# Fitting a minibinder to the loops of a glutathione peroxidase

A surface made mostly of loops poses an awkward chemical problem. It mixes greasy side chains with charges and exposed backbone, and a binder has to compensate for the water it displaces from each polar group. That was the task for a 64-residue minibinder at this site on a bacterial glutathione peroxidase. All structures and outcomes here came from computation rather than measurement, and real binding may differ.

Target sequence: MTSLYDFSVLNQNNQATPLDSYRGKVLLIVNTATGCGLTPQYQGLQELYERYQDQGFEILDFPCNQFMGQAPGSAEEINTFCSLHFQTTFPRFAKIKVNGKEADPLYVWLKDHKSGPLGKRIEWNFAKFLIGRDGQVFERFSSKTDPKQIEEAIQTLL

Starting binder, the first lead: MDKDEELIEVIKIVLDGLKLDPIYFFPNPEAYEAYKKEHGSEEELKIYYLKKAIKYIDKKIRER

Co-folded model of the target and the binder:
Amino acid sequence: MTSLYDFSVLNQNNQATPLDSYRGKVLLIVNTATGCGLTPQYQGLQELYERYQDQGFEILDFPCNQFMGQAPGSAEEINTFCSLHFQTTFPRFAKIKVNGKEADPLYVWLKDHKSGPLGKRIEWNFAKFLIGRDGQVFERFSSKTDPKQIEEAIQTLL
Amino acid sequence: MDKDEELIEVIKIVLDGLKLDPIYFFPNPEAYEAYKKEHGSEEELKIYYLKKAIKYIDKKIRER
Repeated sequence: MTSLYDFSVLNQNNQATPLDSYRGKVLLIVNTATGCGLTPQYQGLQELYERYQDQGFEILDFPCNQFMGQAPGSAEEINTFCSLHFQTTFPRFAKIKVNGKEADPLYVWLKDHKSGPLGKRIEWNFAKFLIGRDGQVFERFSSKTDPKQIEEAIQTLL
Repeated sequence: MDKDEELIEVIKIVLDGLKLDPIYFFPNPEAYEAYKKEHGSEEELKIYYLKKAIKYIDKKIRER
């Protein structure tokens, strides 16, 4: 019964953004970090976005500092890093918590639908949830999964 | 209570990290490759991780 469209998240101005505004799109929801050995994945994410955004694909970028403090700094510092090094243009939101009692309700819901390599908990930066046009979780991909490996699944849902 | 629960979450993340690829813990892949050239055994990479994790936990304890 509950879908993605029942949730809101904070944008980088701390304003509530209803995810219903993304209704009908295929979504890749990613928790990210700028100080991680996985940061080359920003490039792969941007390549997917450029290829598929005009077909109704969207990437929702949620910076998260829970994994050994690897997402430090303000929204502006994070945006500068991502723009300078990876020229990302997909939407980025306010920092989020994804594990523990203070986890954002969106991530509690996502984790309840698909498990990863450590069970339901988010294992590290760059864990990914792929959402179909109907707002339901289609698949979860591990932190180490290269974004290029997700392309066929995206094509299935488009 | 919130401070204790935050520290418990930090500890869970550190323990989970022992099961994960060491590249995750480096600030970027270049730092990982540079370290791996000189200290590339699985045990040396786990030691790198544990040293960083101890400093991070200590920081979190002191912030309480």

## Trial 1: Glu9 and Tyr56

With Glu9 to Gln and Tyr56 to Trp, predicted affinity fell sharply. Neutral Gln9, in the binder's first helix, gave up the salt bridge to the target's Arg121 and contact with Asn99. In the third helix, Trp56 still met the target's Met68 but traded Gly69 for Gln66. Either substitution could have been responsible.

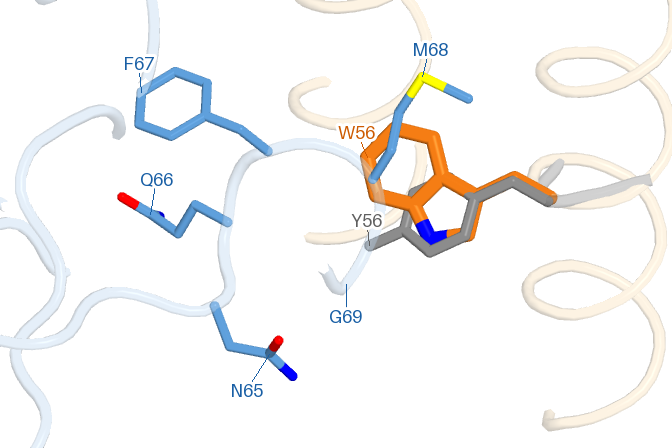
Tyr56 to Trp beside target residues Gln66, Met68 and Gly69, with the old side chain gray, the new one orange and the target blue. These views use one predicted model apiece and draw its polar contacts as dashes; the text goes by what most predictions agree on, which may be fewer bonds.

## Trial 2: Glu5 and Leu20

For Glu5 to Lys with Leu20 to Tyr, the computed verdict was detrimental. Position 5 had formed a salt bridge with the target's Lys101 and now set like charges side by side. That repulsion plausibly outweighed a new hydrogen bond from Tyr20 to the target's Glu123 backbone.

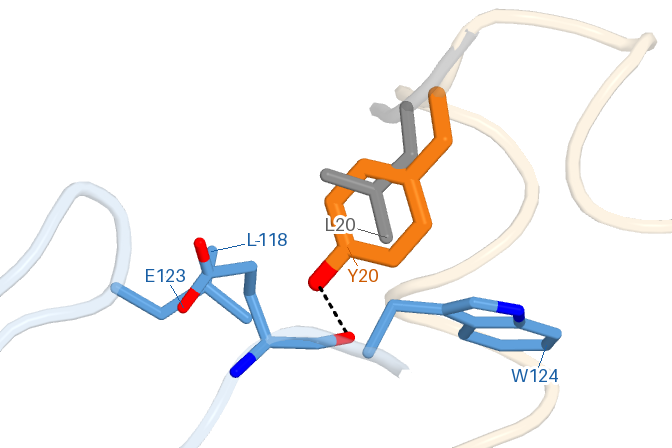
Leu20 to Tyr near the target's Leu118, Glu123 and Trp124.

## Trial 3: Asp21 and Phe26

Asp21 to Asn and Phe26 to Leu were predicted to leave the binder far less able to bind. Both sat in the loop after the first helix. Asn21 lost the salt bridge to the target's Lys144. Leu26 kept its backbone hydrogen bond to the target's Gly37, but neighboring Phe25 slipped off the target's Trp124.

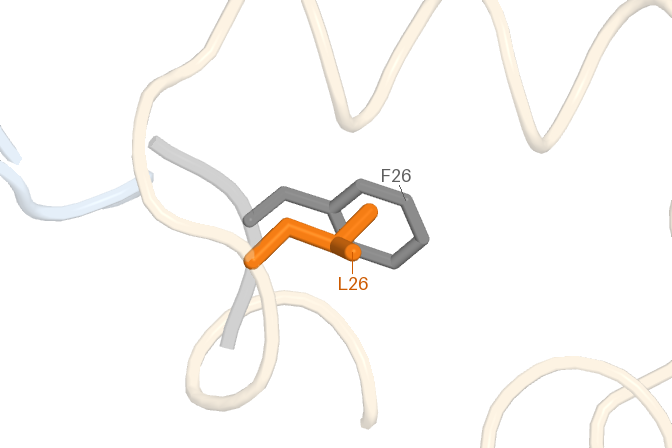
Phe26 to Leu, with no target residue close enough to draw.

## Trial 4: Leu20 and Ile23

Under Leu20 to Ile and Ile23 to Leu, modelled affinity dropped steeply. Leu20 had rested against the target's Glu123 and Trp124, and Ile23 against its Gly37. The variant could not be placed reliably. These isomers differ only in branching, so the loop may be sensitive to shape.

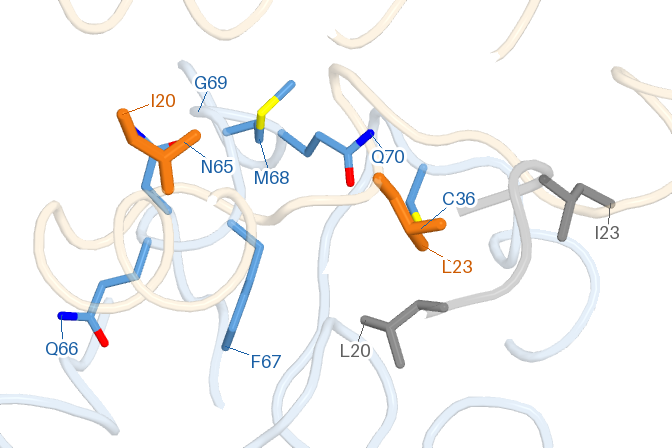
Leu20 to Ile and Ile23 to Leu, overlaid on the earlier pose near the target's Cys36, Phe67 and Met68.

## Trial 5: Asp2 and Phe25

Asp2 to Ala with Phe25 to Leu was judged harmful to predicted binding. Position 2 had no lasting contact either way. Leu25 still reached the target's Trp124, though an aromatic ring may suit that indole better.

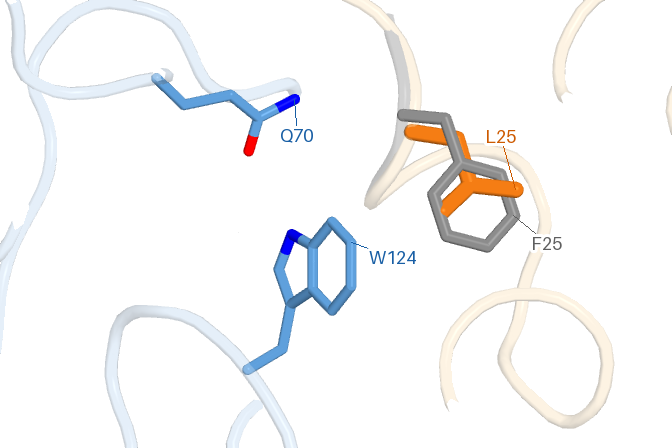
Phe25 to Leu beside the target's Gln70 and Trp124.

## Trial 6: Ile13 and Tyr56

Ile13 to His and Tyr56 to Ile were expected to weaken binding. His13 stayed against the target's Gln66 and Phe67, adding hydrogen bonds to Asn99 and the Gln66 backbone. Ile56 kept the target's Met68 but lost Gly69. The new bonds may not have repaid the cost of burying a polar ring.

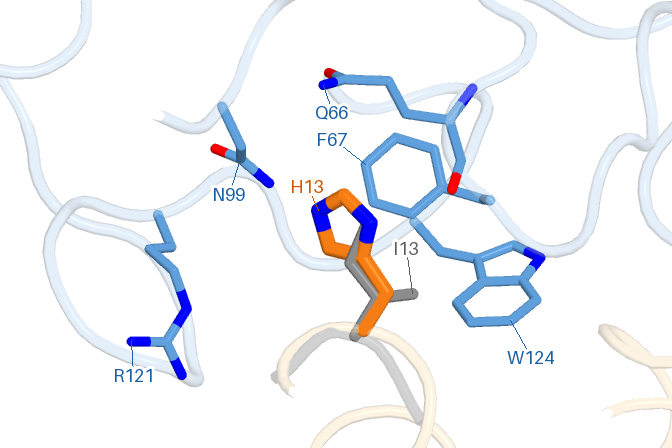
Ile13 to His among the target's Gln66, Phe67 and Asn99.

## Trial 7: Lys12 and Pro27

With Lys12 to Gln and Pro27 to Val, computed affinity fell a long way. Gln12 removed a positive charge beside the target's Arg121, but Val27 lost proline's backbone hydrogen bond to the target's Cys36, and Ile23 left the target's Gly37. Proline's rigid ring may have held the loop in position.

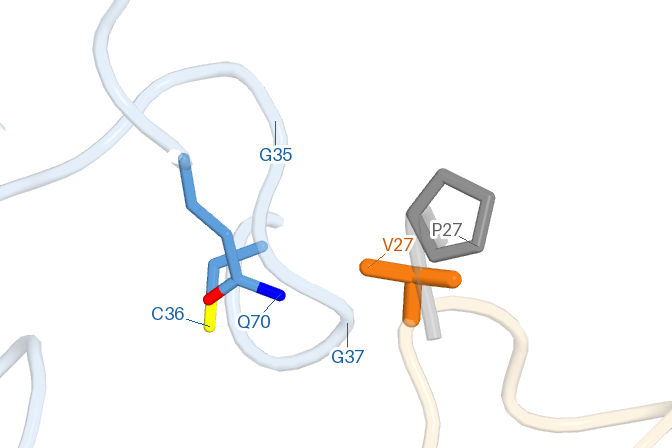
Pro27 to Val near the target's Gly35, Cys36 and Gly37.

## Trial 8: Phe26 and Lys52

The prediction for Phe26 to Met with Lys52 to Val was strongly unfavorable. Phe26 had bonded to the target's Gly37 through its backbone, while Lys52 only grazed the target's Met68. No dependable arrangement emerged, and the old contacts do not explain why.

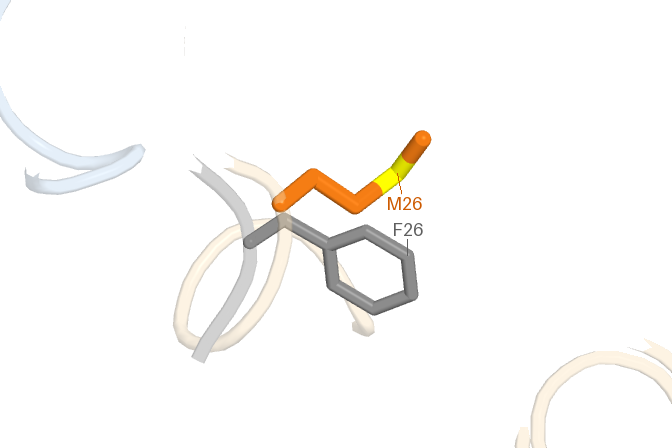
Phe26 to Met, with no target residue within drawing range.

## Trial 9: Pro29 and Tyr49

Pro29 to Tyr and Tyr49 to Gln were predicted to leave the binder better able to bind, and this variant became the current lead. In the second helix, Tyr29 kept the target's Pro40 but released Gly37. In the third, Gln49 and Ala53 no longer met the target's Met68. Instead, the binder's Val14 and Phe25 closed on that methionine, and Ile23 reached the target's Leu38. This hydrophobic repacking may explain the gain, although neither substitution was tested alone.

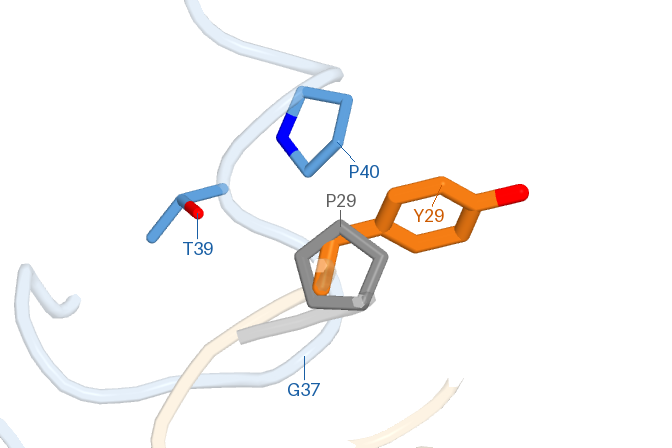
Pro29 to Tyr beside the target's Gly37, Thr39 and Pro40.

## Trial 10: Phe26 and Tyr56

Under Phe26 to Met and Tyr56 to Leu, expected affinity declined sharply. Met26 kept the backbone bond to the target's Gly37 and added one to Gln70. Leu56 still touched the target's Met68 but, lacking a hydroxyl, lost the hydrogen bond to the Gly69 backbone. Val14 also parted from that methionine.

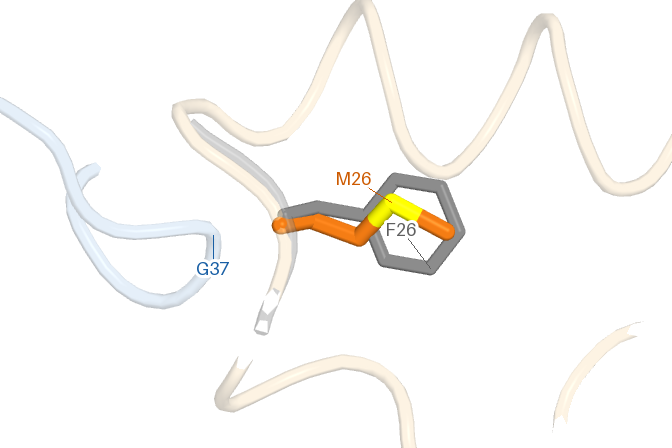
Phe26 to Met next to the target's Gly37.

## Trial 11: Glu9 and Asn28

Glu9 to His with Asn28 to Val was computed to be very damaging. Glu9 had paired with the target's Arg121 and lain against Gly100, while Asn28 only brushed the target's Cys36 and Gly37. The variant's placement was too uncertain to reveal what replaced those contacts.

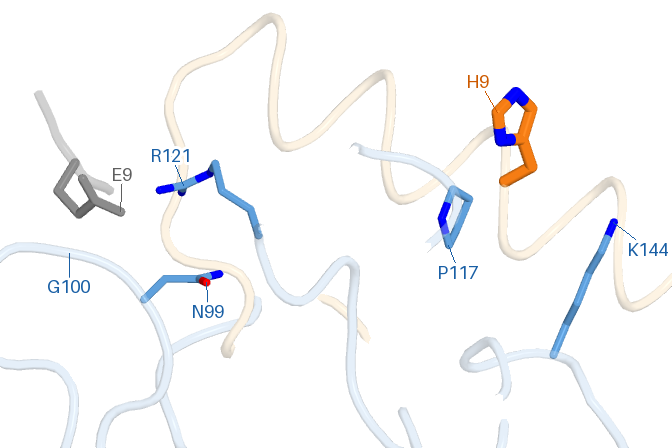
Glu9 to His, overlaid on the earlier pose near the target's Asn99, Gly100 and Arg121.

## Trial 12: Lys12 and Tyr29

Lys12 to Leu and Tyr29 to Pro left predicted binding about the same, so the current lead stayed. Leu12 withdrew from the target's Arg121, and the restored Pro29 regained the target's Gly37. Glu9 exchanged its salt bridge for a hydrogen bond to the target's Lys101 backbone. Either Tyr29 mattered little, or relieving the charge repulsion offset its loss.

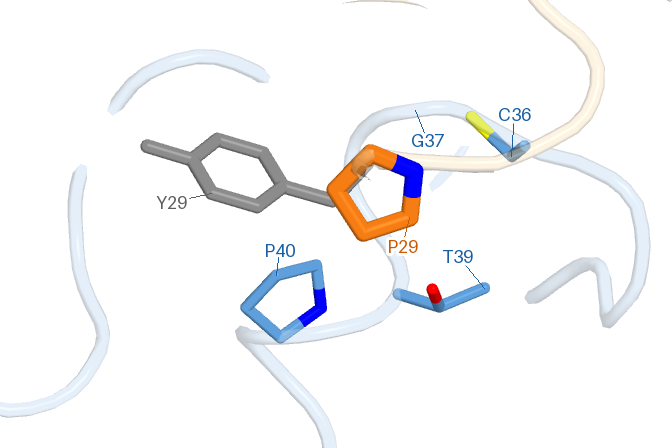
Tyr29 to Pro near the target's Gly37, Thr39 and Pro40.

## Trial 13: Asp16 and Tyr24

With Asp16 to Pro and Tyr24 to Ile, modelled affinity hardly moved, and neither was kept. Pro16 still met the target's Leu118 but lost the salt bridge to Arg121. Ile24 gave up the target's Ser143 and Lys144, yet retained Leu38, Trp124 and its own backbone hydrogen bonds to Gln70 and Trp124. Tyrosine's long reach seemed dispensable.

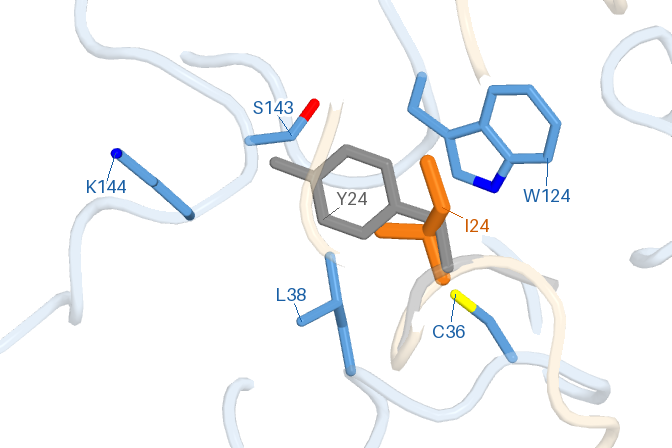
Tyr24 to Ile among the target's Leu38, Trp124, Ser143 and Lys144.

## Trial 14: Lys12 and Tyr24

For Lys12 to Asn with Tyr24 to Val, the computed verdict was beneficial, and both joined the current lead. Neutral Asn12 only skimmed the target's Arg121, and Val24 preserved the same core contacts as isoleucine had. Leu20 regained the target's Trp124, while Glu9 again switched to the target's Lys101 backbone. Less repulsion and a compact side chain may both have helped, though removing Lys12 had not sufficed in earlier pairings.

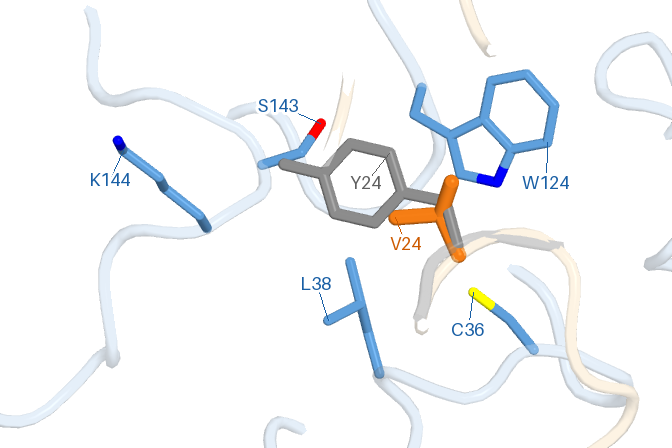
Tyr24 to Val among the target's Leu38, Trp124, Ser143 and Lys144.

## Trial 15: Met1 and Phe25

Met1 to Phe and Phe25 to Leu were predicted to leave the binder much less able to bind. Met1 had lain along the target's Lys101 and Glu102, and Phe25 had bridged its Met68 and Trp124. The complex had no trustworthy geometry, but the result echoed the earlier setback involving Leu25.

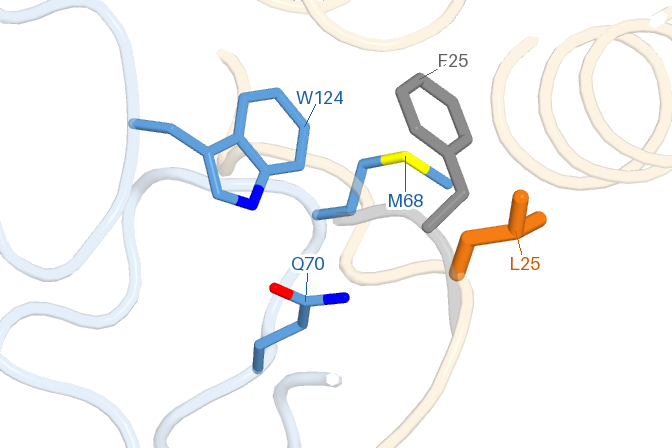
Phe25 to Leu, overlaid on the earlier pose by the target's Met68, Gln70 and Trp124.

## Trial 16: Ile13 and Pro27

Under Ile13 to Asn and Pro27 to Tyr, predicted affinity plunged. Ile13 had covered the target's Phe67, and Pro27 had bonded to its Cys36 backbone. The binder's position became uncertain, perhaps through lost hydrophobic contact, a looser loop, or both.

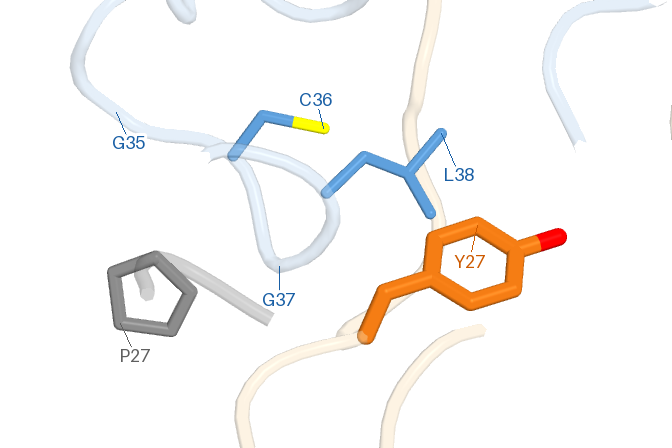
Pro27 to Tyr, overlaid on the earlier pose near the target's Cys36, Gly37 and Leu38.

## What this target wants

The best design came from trial 14 and carried Lys12 to Asn, Tyr24 to Val, Pro29 to Tyr and Tyr49 to Gln. It was predicted to bind far better than the start, with a confidently modelled interface.

Final binder: MDKDEELIEVINIVLDGLKLDPIVFFPNYEAYEAYKKEHGSEEELKIYQLKKAIKYIDKKIRER

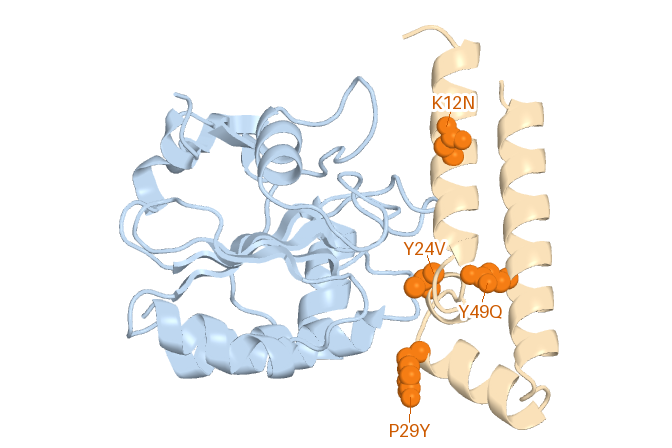
The final complex, with the target pale blue, the binder pale orange and side chains changed from the start as orange spheres.

Because substitutions came in pairs, single-position preferences remain inferences. The predictions favored a hydrophobic binder loop, with Leu20, Ile23, a compact Val24 and an aromatic Phe25 covering the target's Leu38, Met68 and Trp124. Backbone hydrogen bonds from binder positions 24, 26 and 27 secured it to the target's Gln70, Trp124, Gly37 and Cys36.

On the helices, the predictions favored nonpolar Ile13 and Val14 against the target's Phe67 and Met68, and Tyr56 for its ring and hydroxyl near the target's Met68 and Gly69. Acidic residues at 5 and 9 and a neutral one at 12 suited the target's basic patch around Lys101 and Arg121.

They argued against a positive charge at position 5, polar residues at 13, leucine at 25, and replacing Phe26, Pro27 or Tyr56. Phe26 and Pro27 bonded to the target through backbone, yet every variant that altered either fared far worse in prediction, so their side chains may be what shapes the loop.